The target is a carrier domain-containing protein from Kitasatospora phosalacinea.

Target sequence: MPTTTPHEARTRLLAWVEANANAPADSTSPLVGTHAVLDSLALISLTLLIEELRGRAIDPEDYADLDRFSSVDNILRHYFTTDEQSDGAPGARA

Starting antibody Fv, with its heavy chain (HC) and light chain (LC) each numbered sequentially: VH: QVQLQESGPGLVAPSQSLSITCTVSGFSLTSYGVNWVRQPPGKGLEWLGMIDHNGDTHYNSALKSRLSISKDNSKSQVFLKMNSLHTDDTARYYCARLNGTAIDYWGQGTTLTVSS VL: DIVLTQSPASLSASVGETVTITCRASGNLDGFVAWYQQKQGKSPQLLVYYANDLADGVPSRFSGSGSGTQYSLKINSLQPEDFGSYYCQHSYDYPYTFGGGTKLEIK

Predicted starting complex, target first:
């Protein structure tokens, strides 16, 4: 798969969440925590979709802080704004 | 350090083709995409297209039939070809690194003049 | 294609003033907007990405904001080095497009 655009990624992520949530959901709906609209198995499946859309694995260290997965908006912010292989913020340090 | 440098012909006659080479250093073309952007004298920036880290290309809708972008990862070079040049194609041509969805490092640009 | 309309097209302001440049999109961008500064005779430089995140090395007097179809770049306490042209650009879908630019002149 070619690299997806943020629009395509948002569309596919949101459609998947809407289909697998236990309540109506939008791009701000909580995906983790006590009010999450997804159960643990659904959240695991969502991470596989994120990897598919990115064309790359999620860094295992990212699972130590689930805020990255707390909403579709946060997934887009953390996984679809910079390349995984970047050395940090754009305009980068050496 | 990240650098991009454009090299092109400078002056070309109408109806001919443009070829510009972008040579990059300080990063791998297998890790980052490269955009091409032009700027006519005294005017704004116009996105021409890009080649991503996987080698997939996307083009400006109005110019797509005349553009071709390719790369050689081992030589750290990206190539822009534009056919059927017109005087309106006179501009400064930049290559610039794509970092996810932002263009973070730009070359100095090279000027193309299309004139008979 | 998503069209970006910048306003104003040009702007004069004094050192120390605060200015705001706007970028309206013909379709939703979900925050995938970047801002670039181009000083006369130089290449563009990234200022802001993802609507409100500052690129590395950019002074904190620059800030971006917005959502949906409406985005802004704010420059607090203008400095002499801030004059030049400013462009918004979206990366939500292909093709990417730039706004028409805003020329900022310092009085």

All the structures and binding effects below are predicted by computation, and none has been measured.

Q: The starting design is the first reference. Its HC D104 rests against target P90, and LC D53 forms a salt bridge with target R77. What do HC D104E and LC D53N do together?

A: The variant is a far poorer predicted binder and is set aside. It has no reliable pose, so its contacts are unknown. Neutralizing LC position 53 would remove the salt bridge, but the longer HC glutamate could also be responsible.

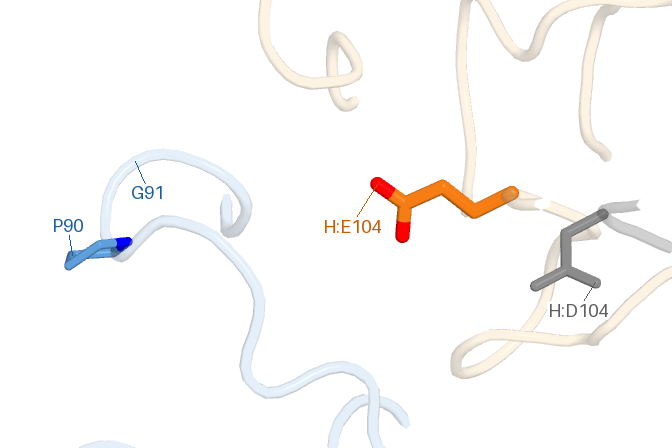
HC D104E near target P90 and G91, with the old side chain gray, the new one orange and target residues blue. Dashes in these pictures mark polar contacts in a single prediction; the text counts only contacts that most of the models share.

Q: HC Y105 lies against target G91. How does HC Y105R fare?

A: It is expected to be a weaker binder, and the reference stays. The model cannot place it with confidence. A flexible, charged arginine may be a poor substitute for a flat ring lying on glycine.

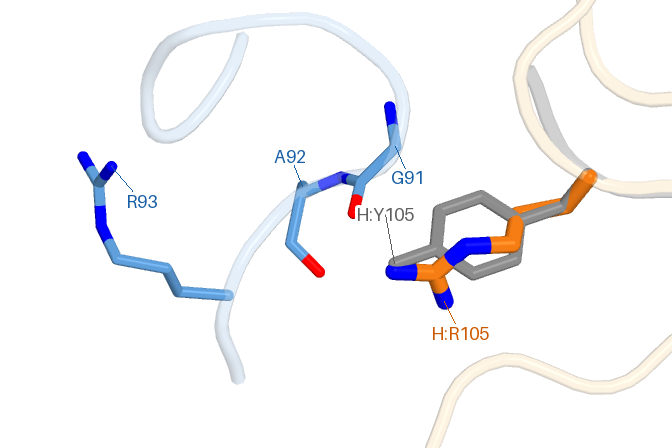
HC Y105R laid onto the reference pose, with target G91, A92 and R93.

Q: LC D53 pairs with target R77, while LC D93 hydrogen-bonds to target T5 and H7 and packs against H7. What follows from LC D53W with LC D93H?

A: This pair makes a much poorer predicted binder and is dropped. No trustworthy pose emerges. Each mutation replaces a small acidic group with a ring, plausibly disrupting polar contacts, and their effects cannot be separated.

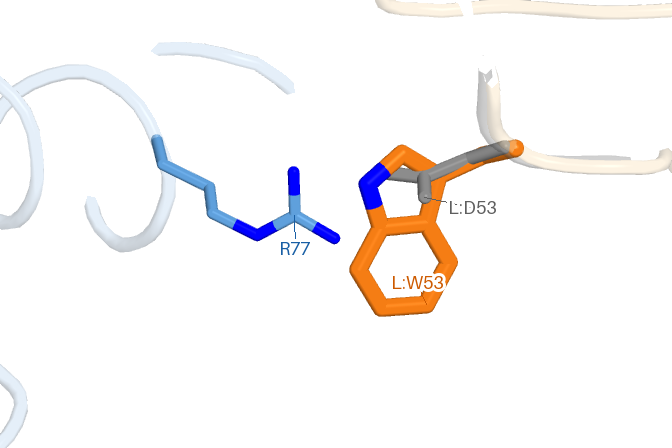
LC D53W laid onto the reference pose, with target R77.

Q: HC N54 only grazes target M1 and T3. What is the effect of HC N54I?

A: Predicted binding is about the same, so the reference is unchanged. The isoleucine packs on target P2, while HC H53 and the backbone of HC S31 pick up target R56. These added contacts bring no clear benefit.

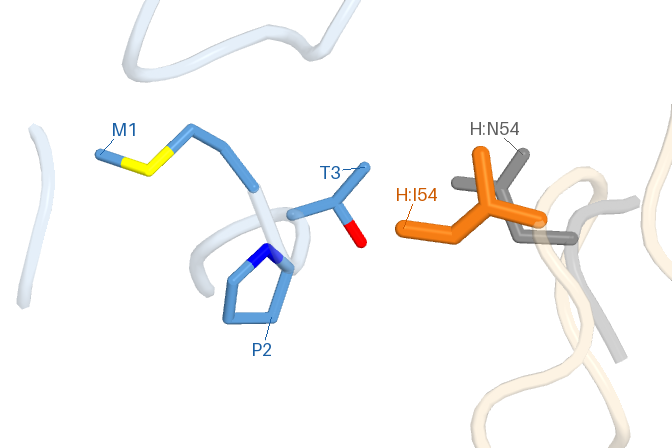
HC N54I with target M1, P2 and T3.

Q: The backbone of HC G100 hydrogen-bonds to target D83, and LC D93 holds target T5 and H7. How do HC G100T and LC D93Y compare with the reference?

A: They give a poorer predicted binder and are not kept. The pose is too uncertain to read. Threonine may constrain a turn that glycine makes easily, or tyrosine may fail to reproduce the aspartate's hydrogen bonds.

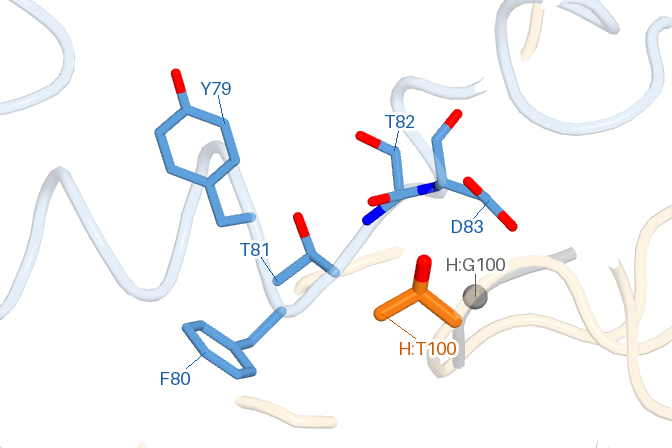
HC G100T with target Y79, F80, T81, T82 and D83.

Q: HC H53 sits at the margin of target T3 and R56. LC Y92 packs on target P6 and H7 and shares a backbone hydrogen bond with H7. What happens with HC H53F and LC Y92W?

A: The variant is a better predicted binder and becomes the reference. HC F53 packs on target T3 and R56, and LC W92 keeps the tyrosine's contacts while extending to target R10. The HC S31 backbone bonds to target R56, LC Y49 trades target A89 for T82, and LC D30 stops packing on R10 but keeps its salt bridge there. Aromatic faces suit arginine side chains, so either mutation could supply the gain.

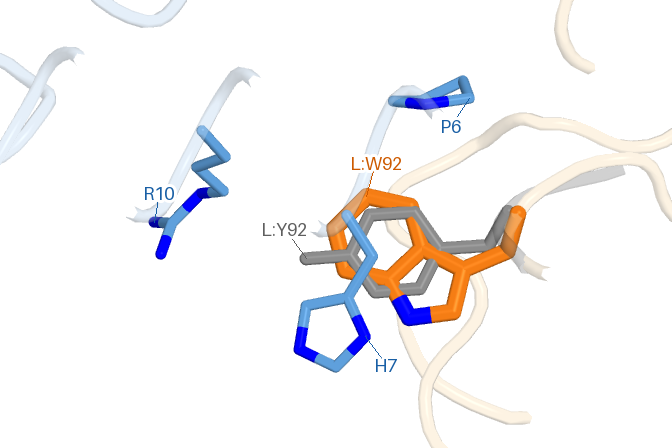
LC Y92W with target P6, H7 and R10.

Q: LC Y49, a framework residue, now packs against target T82 and P90. What does LC Y49M do?

A: Expect a weaker binder, which leaves the reference in place. The methionine finds no lasting target contact, the pose shifts, and HC D104 and LC L46 both lose target P90. A flexible, unbranched side chain may offer too little support here.

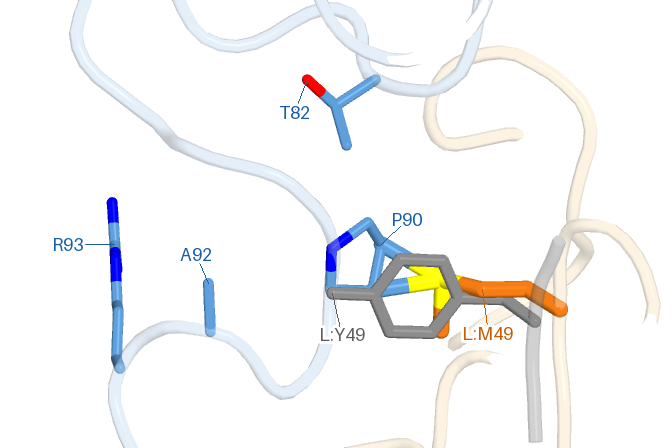
LC Y49M with target T82, P90, A92 and R93.

Q: HC A102 just brushes target T81, and LC G31 has no consistent target contact. What comes of HC A102T with LC G31S?

A: The result is a far better predicted binder, and both mutations pass into the reference. HC T102 hydrogen-bonds to the backbone of target T81 through both its own backbone and its hydroxyl. The HC T101 side chain switches to the backbone of target F80, HC N99 packs on target T82, and LC F32 gains packing on target L76. A small hydroxyl suits exposed backbone, making the threonine the likelier cause. LC S31 still makes no steady contact, though it could help by shaping its loop.

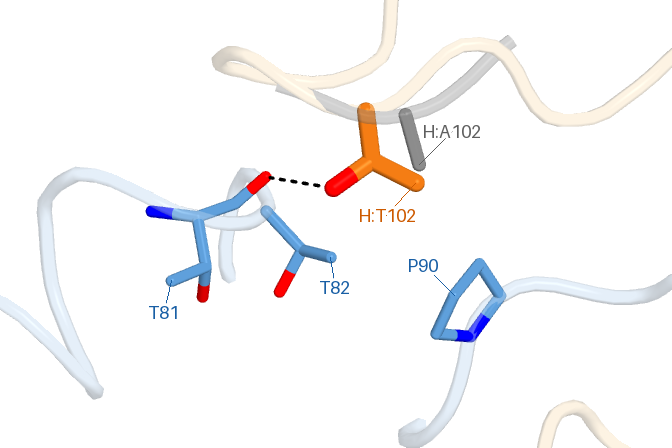
HC A102T with target T81, T82 and P90.

Q: In this reference, LC Y49 still lies on target T82 and P90. How does LC Y49L perform?

A: It is expected to be a stronger binder and takes over as the reference. The pose shifts and the leucine packs on target T81. HC Y32 gains packing on target Q85, and the HC T101 side chain regains the T81 backbone. HC D104 and LC D56 lose target P90, so that contact appears dispensable. Branched leucine may fit against T81 in a way methionine did not, although the two were tried on different references.

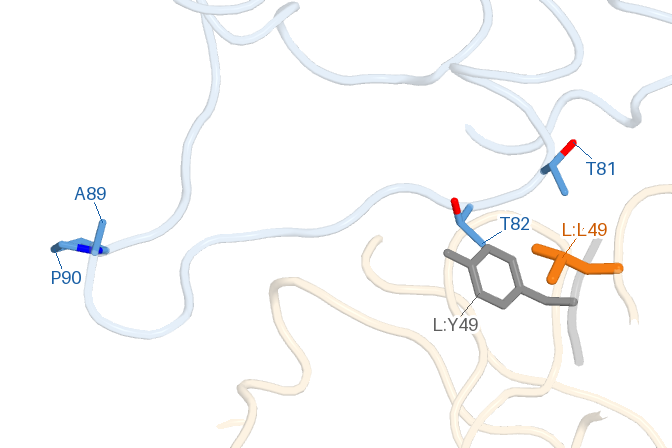
LC Y49L with target T81, T82, A89 and P90.

Q: HC D52 has only slight contact with target T3. What does HC D52S change?

A: The variant is neither a better nor a poorer predicted binder, and it is not adopted. Serine is just as marginal against target T3, while HC V2 picks up target A89. The charge at this edge position seems to matter little.

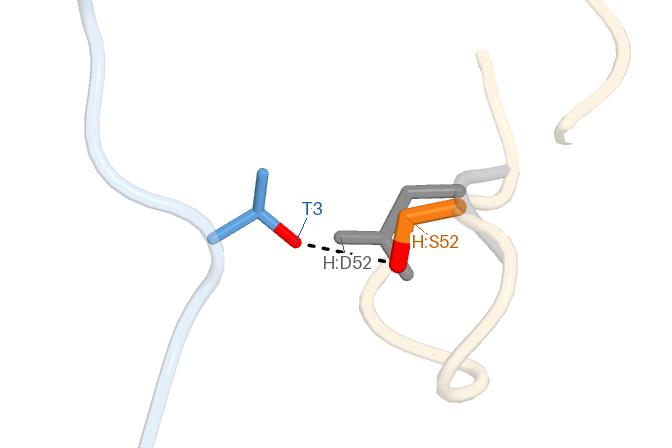
HC D52S with target T3.

Q: HC D56 packs on target P2. LC D30 forms a salt bridge with target R10 but also sits near the like charge of target D73. What about HC D56Y with LC D30W?

A: Binding is expected to stay roughly level, and the reference holds. HC Y56 packs on target M1 and P2 and bonds to the M1 backbone, and LC W30 packs on target R10. HC D52 gains a bond to the target T3 backbone, while HC Y32 loses one to target E84. New packing and relief of repulsion may offset the lost salt bridge.

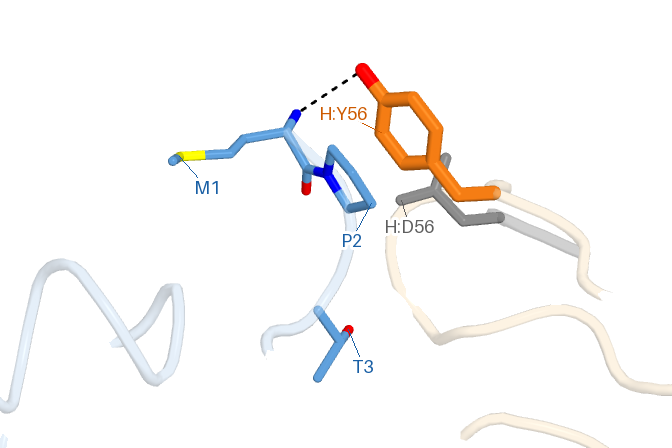
HC D56Y with target M1, P2 and T3.

Q: LC S91 is scarcely in contact with target P6, and LC Y94 packs against target T5. What do LC S91W and LC Y94S bring?

A: Together they make a poorer predicted binder and are discarded. The tryptophan gains no real hold on target P6, and the serine nearly loses target T5. HC S31 and Y32 let go of target Q85, although HC Y32 and G100 gain contacts with target D83. Lost packing on T5 or crowding by the tryptophan could explain the decline.

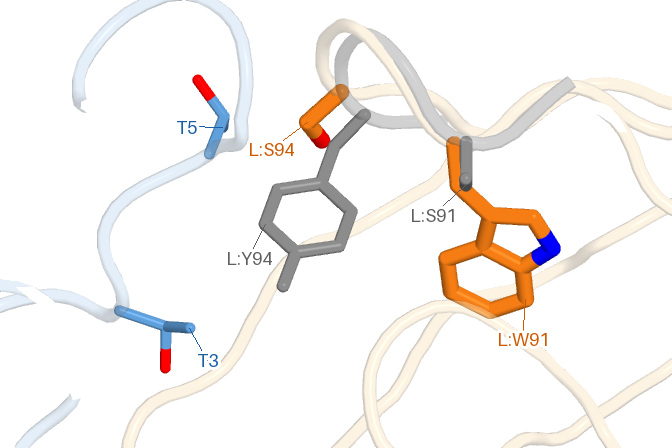
LC Y94S and LC S91W with target T3 and T5.

Q: HC F27 lightly touches target D87. What is the outcome of HC F27Y?

A: No clear change in binding is predicted, so the reference remains. The tyrosine is equally peripheral, which probably leaves its hydroxyl little to do. New contacts of HC V2 with target A89, and of LC L49 and D53 with target R93, yield no evident advantage.

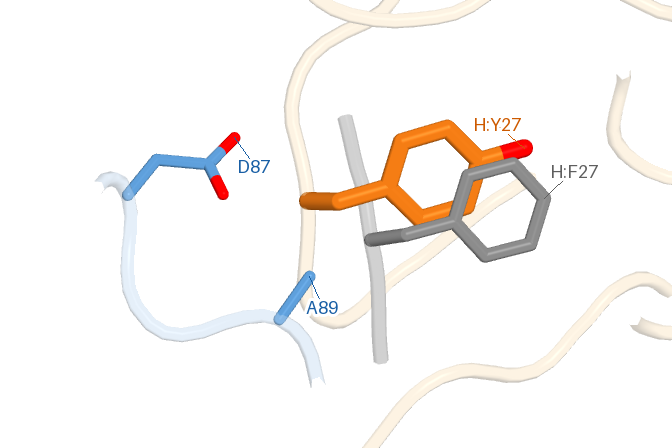
HC F27Y with target D87 and A89.

Q: HC T102 hydrogen-bonds to the backbone of target T81, and LC D93 to target T5 and H7. What results from HC T102S with LC D93G?

A: This variant is expected to be a weaker binder and is passed over. The serine preserves the bonds to target T81, whereas the glycine loses target H7 and only skims T5. That points to the missing aspartate, though the threonine's methyl group may also count.

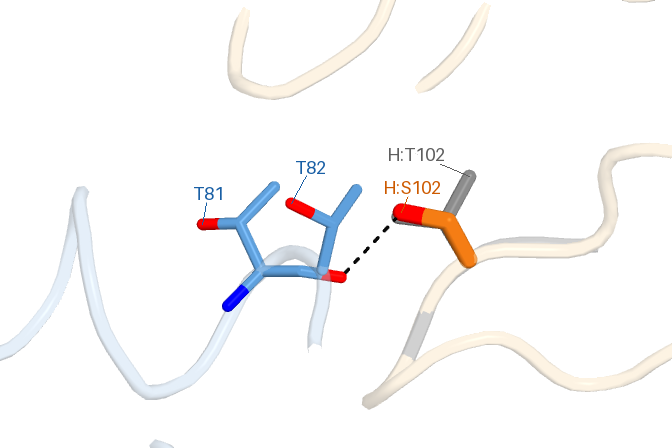
HC T102S with target T81 and T82.

Q: HC F27 is at the fringe of target D87, and LC D93 engages target T5 and H7. How does HC F27Y fare alongside LC D93R?

A: A far poorer predicted binder results, and the reference stands. The pose shifts, neither new residue keeps a steady contact, and HC S31 and Y32 lose their hold on target E84 and Q85. Since HC F27Y alone made little difference, LC D93R is the probable cause. A long, positive side chain is unlikely to replace a short hydrogen-bond acceptor.

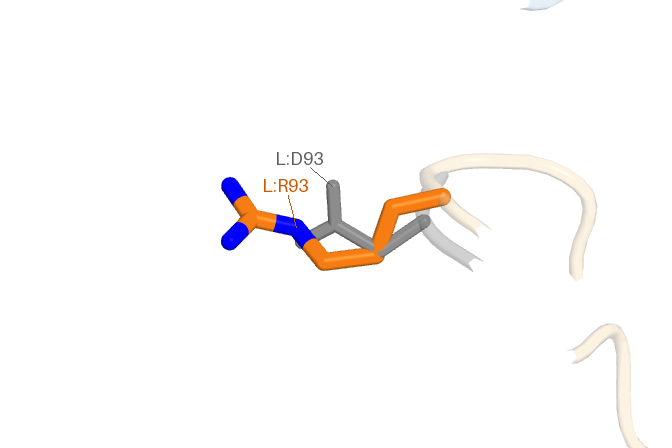
LC D93R, with the reference laid onto the variant's pose and no target residue near enough to draw.

Q: HC N99 packs on target T82 and hydrogen-bonds to target E84 and the D83 backbone, while LC S91 grazes target P6. What do HC N99R and LC S91T do?

A: The variant is expected to be a much weaker binder and is not retained. The arginine packs on target T82 and A92 but makes neither hydrogen bond, and LC T91 remains marginal. HC S31 and Y32 again lose target E84 and Q85. Despite the acidic neighbors, arginine is probably too long for this site, though the threonine may share the blame.

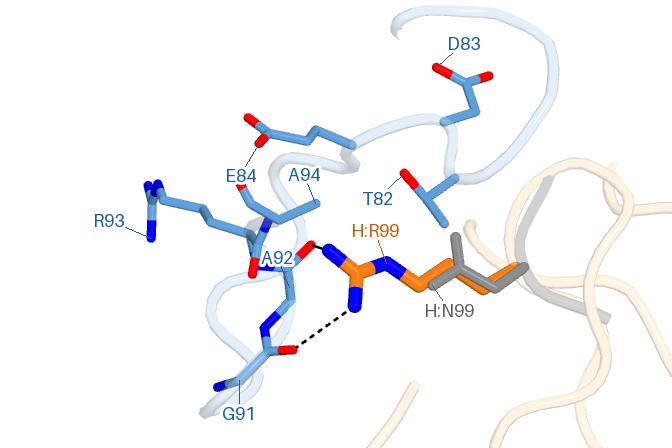
HC N99R with target T82, D83, E84, G91, A92, R93 and A94.

The best design carries HC H53F and A102T with LC G31S, Y49L and Y92W. It has a confidently modelled interface and is a far better predicted binder than the start.

Final sequence: VH: QVQLQESGPGLVAPSQSLSITCTVSGFSLTSYGVNWVRQPPGKGLEWLGMIDFNGDTHYNSALKSRLSISKDNSKSQVFLKMNSLHTDDTARYYCARLNGTTIDYWGQGTTLTVSS VL: DIVLTQSPASLSASVGETVTITCRASGNLDSFVAWYQQKQGKSPQLLVLYANDLADGVPSRFSGSGSGTQYSLKINSLQPEDFGSYYCQHSWDYPYTFGGGTKLEIK

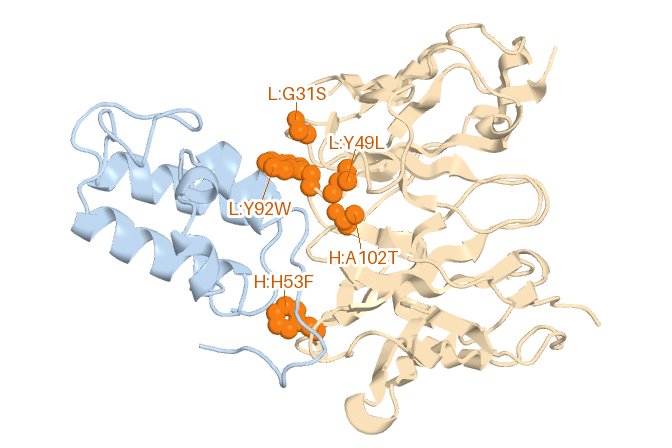
The final complex, with the target pale blue, the binder pale orange and side chains that differ from the start as orange spheres.

The predictions favor a binder that meets the target's F80 to Q85 loop with compact polar side chains. HC N99, T101 and T102 bond to its backbone, HC Y32 holds target E84 and Q85, and LC L49 packs on target T81. They also favor aromatic packing: LC W92 on target P6, H7 and R10, LC F32 on P6, L76, F80 and T81, LC Y50 on R77 and T81, LC Y94 on T5, and HC F53 on R56.

Short acidic residues appear best at LC D93, facing target T5 and H7, and at LC D53, facing target R77. Every variant replacing either is a poorer predicted binder, although each carries a second mutation. The predictions also argue against arginine at HC positions 99 and 105 and methionine at LC position 49, and they show little reward for extra contacts with target M1 and P2.